Substitutions in a minibinder against a HEPN domain-containing protein

The target was a HEPN domain-containing protein from Sulfolobales: MIPPKFREYSKAFLNIAKKDNIRAKRALELKDYPECLFYSQQSVEKSVKAMLEVKLIYKKEHDIIADASNNLQDLGNELDVVLNALDYLSGAWNISRYPFFNGNNITTPEEFVTEEMCKEGIKYSDEVIEIAENYLRKHGVI

The starting design was a 65-residue minibinder: MTLEERLLKALREFLDADAALQDAEWAMRHDGGVSLEEARQAIKNRSRTRVKFLRAAREVIKELQ

The predicted pose of the binder on its target:
């Protein structure tokens, strides 16, 4: 039986992940592509944190990709989907949130983040939320 | 190919992709720069190879238990 505090944090993280998913979709509608990418990344990260709470993983500082790889193996084939979403979105956001030189001029986040990247990020967020919901139900959290 | 050989191959591919992304990030900041598509592809390739490496690592650990 999962301790009550971990169950409550697990539910809270999943609920916040769903709100971030909605924020990402709203940002896409407004063509605010950097915000869309950011909230997609936040949504996936919190969905994974919800699942890690089921495994009693809660630390102030830790590598979430390593934690997921090591502790969520009971996701089976879906684990690689989750790890790819985490790595891709974290990497894409990390590069895109600062301006950079493209060989001719400075590229801004608004120029780097495309609608296609946003749609892909939302797709990952949708998938990982569904994986997390199923996982929490399987473990009796929801 | 053995589990260890698959792990070493996956590690090499990941380390090469990670280095390529780091080189792209460095070039973005002040050198010749990189095209936007090269940057986007480096991100995707690093993610793909990291996931493969982590999967291969888990398989080796499972066999040692």
């Amino acid at each position: 039986m999962i301790p009550p505090k971990f169950r409550e944090y697990s539910k809270a993280f999943l609920n916040i992940a769903k709100k971030d998913n909605i924020r990402a979709k709203r940002a896409l509608e407004l063509k605010d592509y950097p915000e869309c990418l950011f909230y997609s990344q936040q949504s996936v990260e919190k969905s994974v944190k919800a699942m890690l709470e089921v495994k009693l993983i809660y630390k102030k500082e830790h590598d979430i990709i390593a934690d997921a790889s090591n502790n969520l193996q009971d996701l089976g084939n879906e684990l690689d989907v989750v790890l790819n979403a985490l790595d891709y979105l974290s990497g894409a956001w990390n590069i895109s949130r600062y301006p950079f030189f493209n060989g001719n001029n400075i590229t801004t986040p608004e120029e780097f983040v495309t609608e296609e990247m946003c749609k892909e990020g939302i797709k990952y967020s949708d998938e990982v939320i569904e994986i997390a919901e199923n996982y929490l139900r399987k473990h009796g959290v929801i | 190919m053995t589990l260890e050989e698959r792990l070493l191959k996956a590690l090499r591919e990941f380390l090469d992709a990670d280095a390529a992304l780091q080189d792209a990030e460095w070039a973005m900041r002040h050198d010749g720069g990189v095209s936007l598509e090269e940057a986007r592809q480096a991100i995707k390739n690093r993610s793909r190879t990291r996931v493969k490496f982590l999967r291969a690592a888990r398989e080796v650990i499972k066999e040692l238990q």

Every structure and outcome here was predicted by computation, and none was measured.

1. The first step made two substitutions in the binder's second helix, p.Leu36Tyr and p.Arg50Ala. By the model's reckoning, the variant bound more weakly than the starting design. Leu36 had rested against target Phe100, Thr107 and Phe112, while Arg50 had touched target Ile65 and formed a salt bridge with Asp87. The variant could not be placed reliably, and neither substitution could be blamed alone.

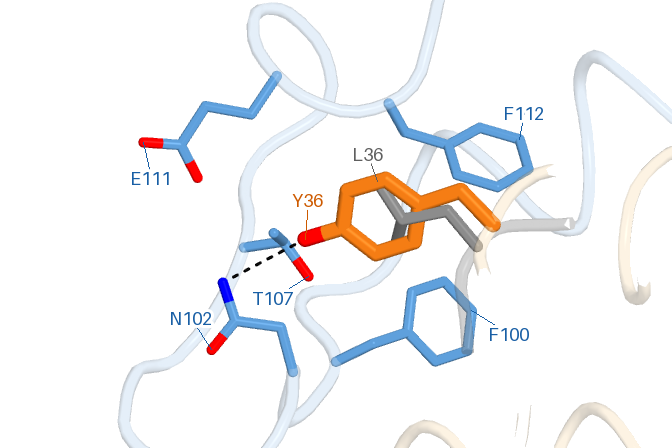
The p.Leu36Tyr site, with the old side chain in gray, the new one in orange, and target residues including Phe100, Thr107 and Phe112 in blue. Here and below, any dashes link polar atoms that lie close in one sampled model; some don't hold up in repeat predictions, and the text doesn't count them.

2. Next came p.Arg40Lys with p.Arg58Asn, a probable impairment. In the second helix, Arg40 had hydrogen-bonded to the backbone of target Phe112, and Arg58 had paired with target Asp80. No dependable complex emerged, though both replacements lacked arginine's reach and its broad hydrogen-bonding tip.

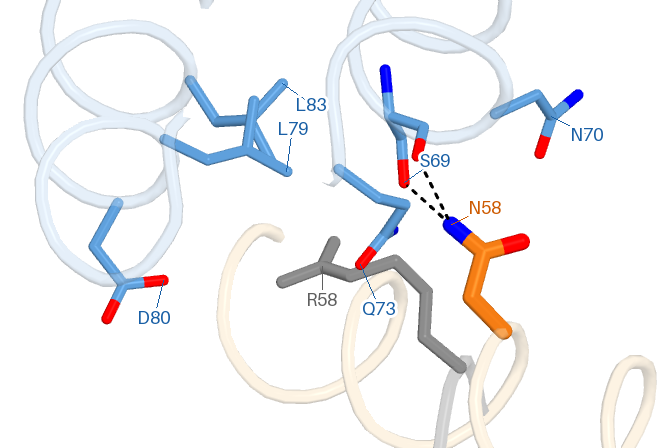
The p.Arg58Asn site, with target Ser69, Gln73, Leu79 and Asp80.

3. With p.Ser47Asn, the predicted interaction suffered. Ser47, midway along the second helix, had hydrogen-bonded to both the backbone and side chain of target Asn84 and lain against Asp87 and Tyr88. The new arrangement was uncertain, but asparagine may have been too large for that space.

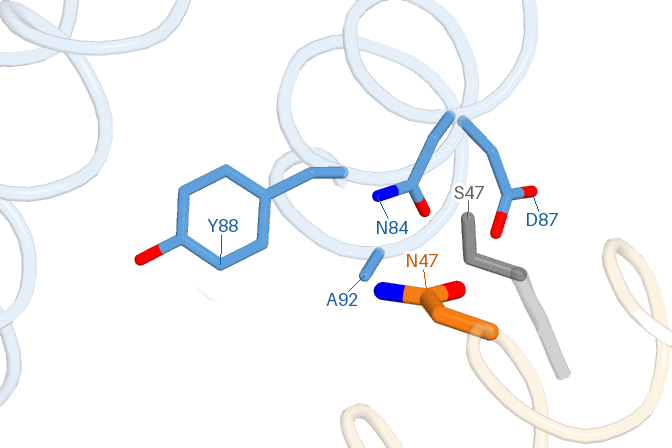
The p.Ser47Asn site, with target Asn84, Asp87 and Tyr88.

4. Variant p.Arg55Lys behaved in the model as a binder equivalent to the best design so far. Lysine preserved this second-helix salt bridge to target Asp80, suggesting that either positive side chain would serve. Elsewhere, binder Ser47 lost its hydrogen bond to the backbone of target Asn84. The substitution was not kept.

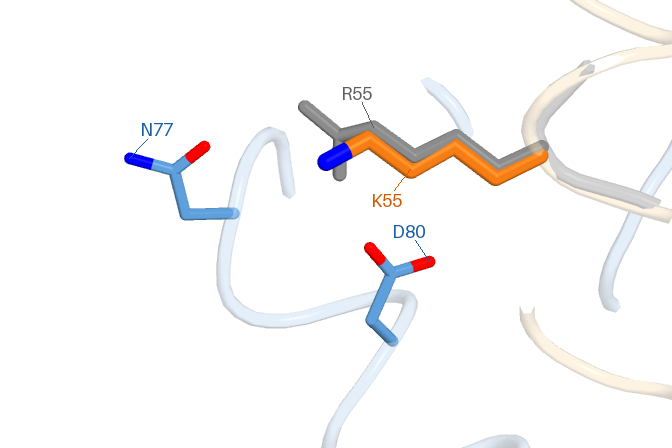
The p.Arg55Lys site, with target Asn77 and Asp80.

5. The pair p.Met28Val and p.Val51His probably made a worse binder. Met28, in the first helix, had contacted target Ile95 and Phe100 and shared a backbone hydrogen bond with Phe101. Val51, in the second, had sat against target Asp80, Leu83 and Asn84. Lost reach at one site or added bulk at the other could have hurt, but there was no trustworthy structure to consult.

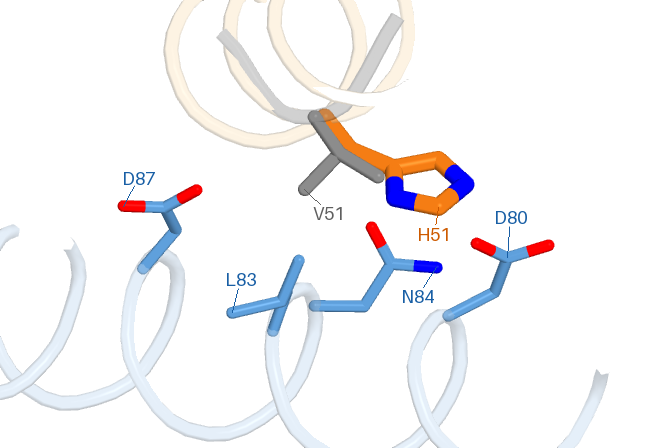
The p.Val51His site, with target Asp80, Leu83 and Asn84.

6. This step tried p.Arg58Asn alone, and the model judged it a weaker binder than the best design so far. Arg58 had hydrogen-bonded to target Ser69, lain along Gln73 and Leu79, and formed a salt bridge with Asp80. The variant's placement was unresolved, but a short, neutral amide seemed unlikely to do all three jobs.

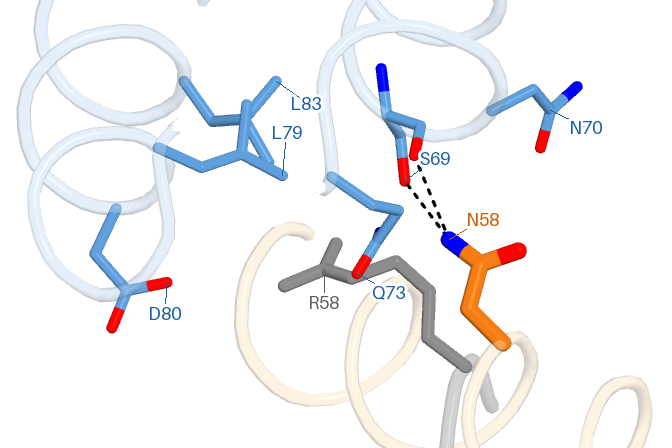
The lone p.Arg58Asn substitution, with target Ser69, Gln73, Leu79 and Asp80.

7. At the same position, p.Arg58Met was a probable impairment. It yielded no reliable complex. Methionine offered much of arginine's length without its charge, so the two replacements together suggested that the polar contacts with target Ser69 and Asp80 mattered.

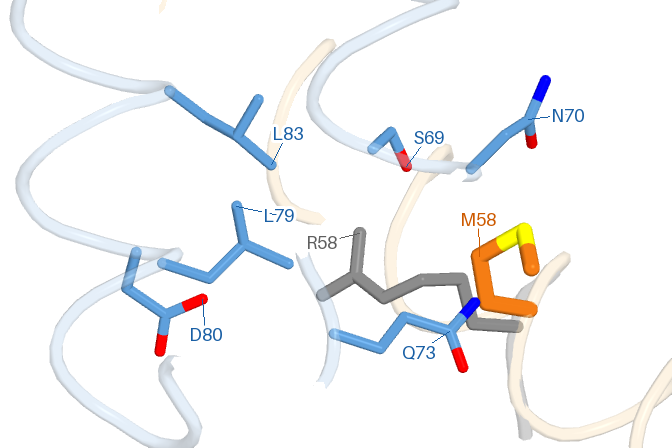
The p.Arg58Met site, with target Ser69, Gln73, Leu79 and Asp80.

8. When p.Met28Trp was combined with p.Gly32Gln, the computed interaction suffered. Gly32, in the binder's loop, had only grazed target Phe101, Asn102 and Gly103. Tryptophan may have crowded target Ile95 and Phe100, or the loop may have needed glycine's flexibility. The variant's fit was too uncertain to say.

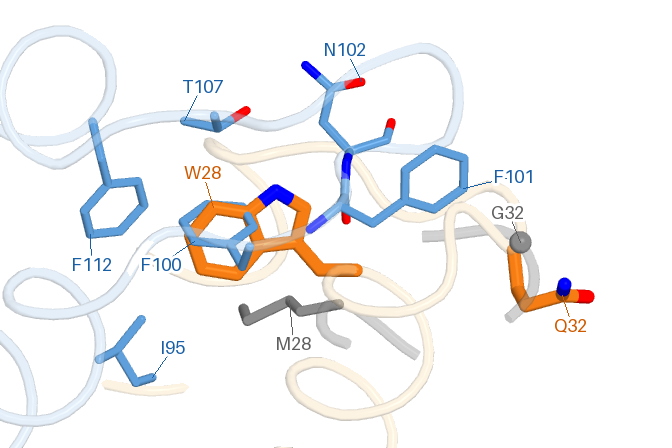
The p.Met28Trp and p.Gly32Gln variant laid onto the earlier design's pose, with target Ile95, Phe100, Phe101 and Asn102.

9. Variant p.Ala27Leu was modelled as binding about as well as the best design so far. Ala27, in the first helix, had just brushed target Phe101, and leucine found no consistent partner, so its extra hydrophobic surface apparently went unused. The starting design stayed in place.

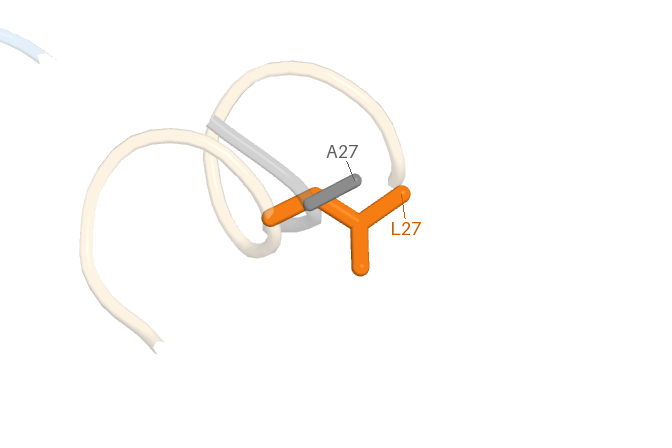
The p.Ala27Leu site, with no target residue close enough to be drawn.

10. The substitution p.Leu36Met probably made a better binder, and it was carried forward. Leucine had touched target Phe100, Thr107 and Phe112; methionine kept the last two and exchanged Phe100 for Glu111. Its flexible, unbranched chain may have followed this surface more comfortably.

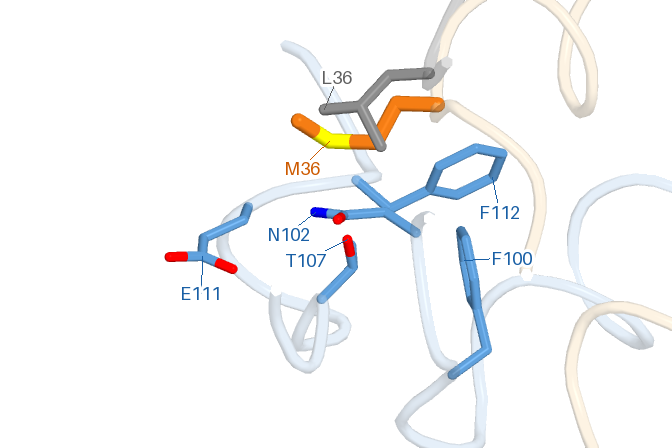
The p.Leu36Met site, with target Phe100, Thr107, Glu111 and Phe112.

11. By the model's reckoning, p.Ala39Trp gave a far weaker binder than the best design so far. Ala39, in the second helix, had set its methyl group against target Phe112. No convincing complex was found, plausibly because a bulky indole could not fit where the two proteins came so close.

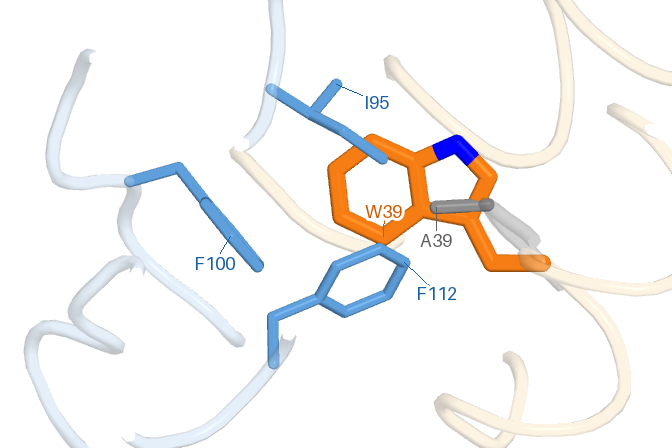
The p.Ala39Trp site, with target Ile95, Phe100 and Phe112.

12. Back in the first helix, p.Met28Leu was a probable improvement, and it joined Met36 in the design. Leucine stayed against target Phe100 but gave up the Ile95 contact and the backbone hydrogen bond with Phe101, while binder Arg40 gained a contact with target Thr114. These changes did not readily explain the gain, though a less flexible hydrophobic side chain may have helped.

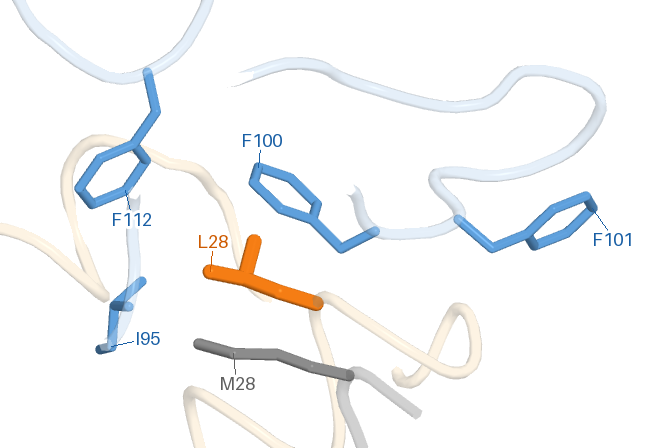
The p.Met28Leu site, with target Ile95, Phe100, Phe101 and Phe112.

13. With p.Leu28Gln, the predicted interaction suffered badly. Glutamine touched target Ile95 and Phe100 and hydrogen-bonded to the Ile95 backbone. Binder Gln28 and Val34 both gained backbone hydrogen bonds with target Phe101. However, binder Arg40 lost target Thr114 and Met117, and binder Lys44 lost its salt bridge to target Glu120. Those losses, and the cost of stripping water from an amide, may have outweighed the new bonds.

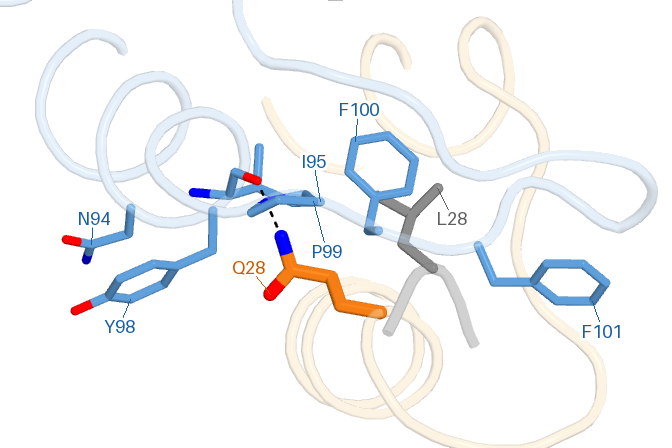
The p.Leu28Gln site, with the old binder laid onto the new pose beside target Ile95, Phe100 and Phe101.

14. Variant p.Leu54Phe behaved as a compromised binder in the model. Leu54, in the second helix, had scarcely reached target Ile65, Ser69 and Leu83, whereas phenylalanine settled against all three. Binder Arg40 also gained a hydrogen bond to the backbone of target Glu111. The added contacts left the decline unexplained.

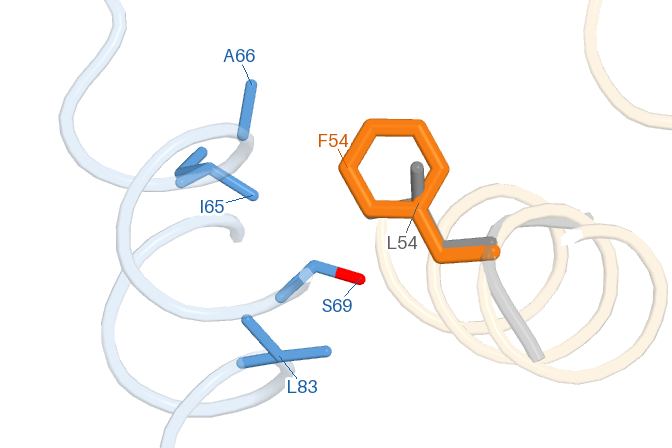
The p.Leu54Phe site, with target Ile65, Ser69 and Leu83.

15. The substitution p.Lys44Phe probably made a far worse binder. Lys44, in the second helix, had lain against target Tyr88 and paired its charge with Glu120. The variant could not be positioned with confidence, but phenylalanine had no way to form that salt bridge, and its ring may also have fitted poorly.

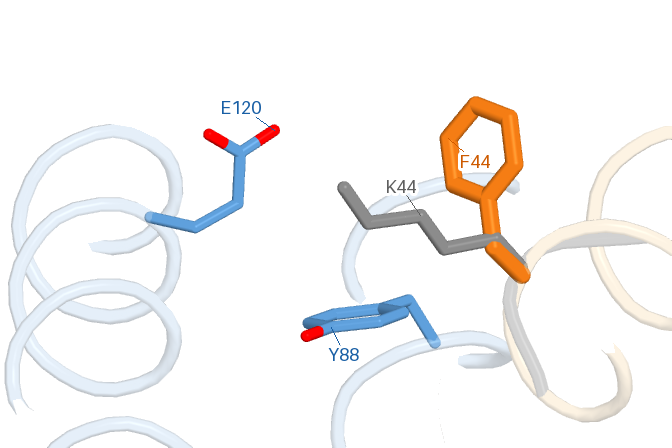
The p.Lys44Phe site, with target Tyr88 and Glu120.

16. The model rated p.Arg40Gly a far weaker binder than the best design so far. Arg40 had hydrogen-bonded to the backbone of target Phe112 and leaned on Phe112, Thr114 and Met117. No clear binding arrangement remained. Glycine removed the entire side chain and may also have loosened the second helix.

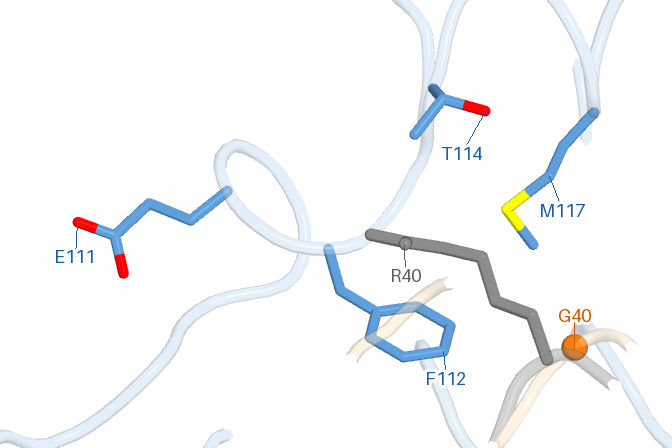
The p.Arg40Gly site, with target Phe112, Thr114 and Met117.

17. Together, p.Ala39Gln and p.Ser47Glu were a probable impairment, and a large one. Both put long polar side chains where small ones had met the target, and glutamate brought a negative charge to a site beside target Asp87. Crowding and repulsion were both plausible, but the structure was doubtful and the two effects could not be separated.

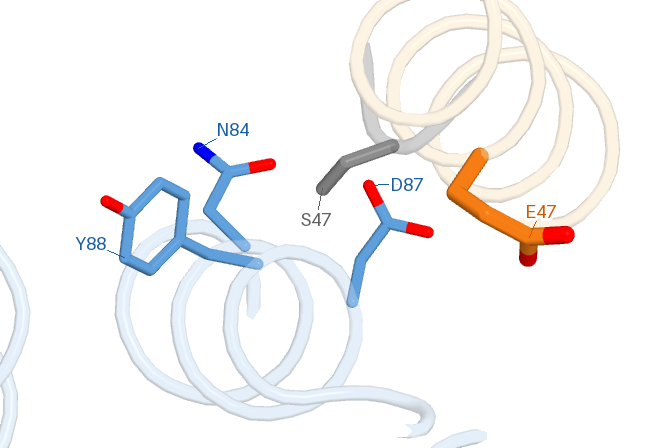
The p.Ser47Glu site, with target Asn84, Asp87 and Tyr88.

18. With p.His30Asn and p.Ser47Ala, the predicted interaction benefited greatly, and both were kept. Position 30, in the first helix, only skimmed target Phe101 before and after. Ala47 lost serine's hydrogen bonds to target Asn84, but remained against Asp87 and Tyr88 and kept a backbone hydrogen bond to Asp87. Binder Asp31 now met target Asn102, and binder Arg50 added packing against target Asp87. Alanine's small size and preference for helices may have helped, although neither substitution was tried alone.

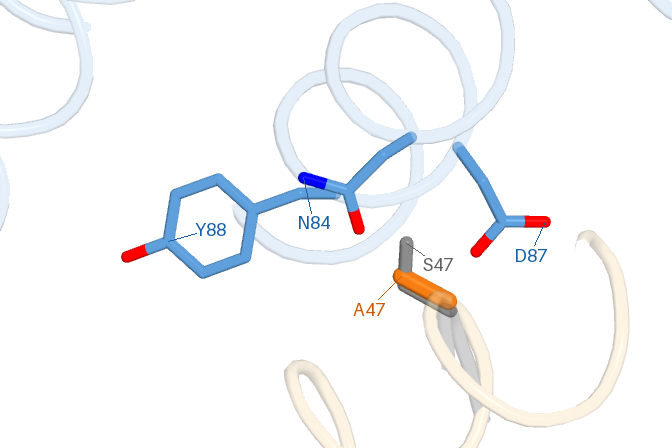
The p.Ser47Ala site, with target Asn84, Asp87 and Tyr88.

19. Variant p.Arg50His behaved in the model as a binder equivalent to the best design so far. Histidine still lay against target Ile65 and Asp87, with a hydrogen bond to Asp87 apparently standing in for the salt bridge. Binder Asp31 lost its contact with target Asn102. The substitution was not adopted.

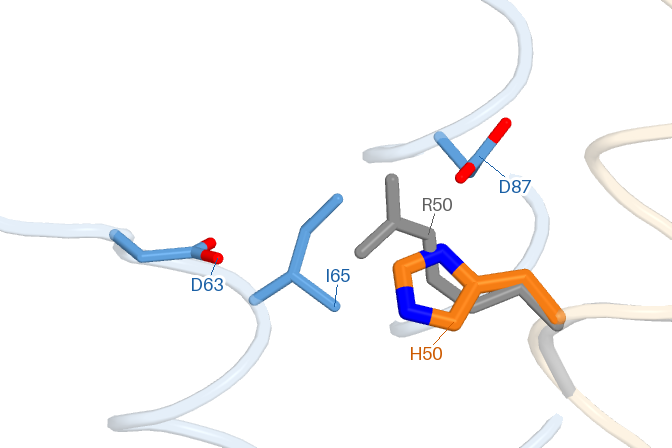
The p.Arg50His site, with target Asp63, Ile65 and Asp87.

The best design overall came from step 18 and carried p.Met28Leu, p.His30Asn, p.Leu36Met and p.Ser47Ala. Its interface was confidently modelled, and it was predicted to bind far better than the starting design: MTLEERLLKALREFLDADAALQDAEWALRNDGGVSMEEARQAIKNRARTRVKFLRAAREVIKELQ

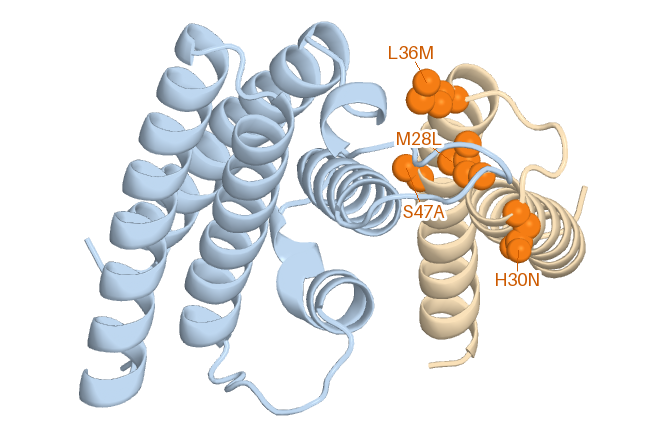
The whole final complex, with the target in pale blue, the binder in pale orange, and the side chains that differ from the start as orange spheres.

The predictions favored a binder whose second helix carried most of the interface, with positive side chains facing the target's acidic residues: Lys44 at Glu120, Arg46 and Arg50 at Asp87, and Arg55 and Arg58 at Asp80. Binder Arg40 held the backbone of target Phe112. Every replacement tried at binder positions 40, 44 and 58 fared worse, whereas position 55 tolerated lysine and position 50 histidine.

Around target Phe100 and Phe112, the predictions favored medium-sized hydrophobic side chains, namely binder Leu28 and Met36. Binder Leu21, Glu25 and Ile43 met target Ile95 but were never varied, and binder Val51, against target Leu83, was changed only in a pair. Where the second helix ran close to the target, small residues did best: alanine at 39 and, in company with Asn30, alanine at 47.

The predictions argued against enlarging those two small residues, placing a polar amide at binder position 28, or introducing an aromatic ring at 44 or 54. Extra contacts and hydrogen bonds did not by themselves make a better predicted binder.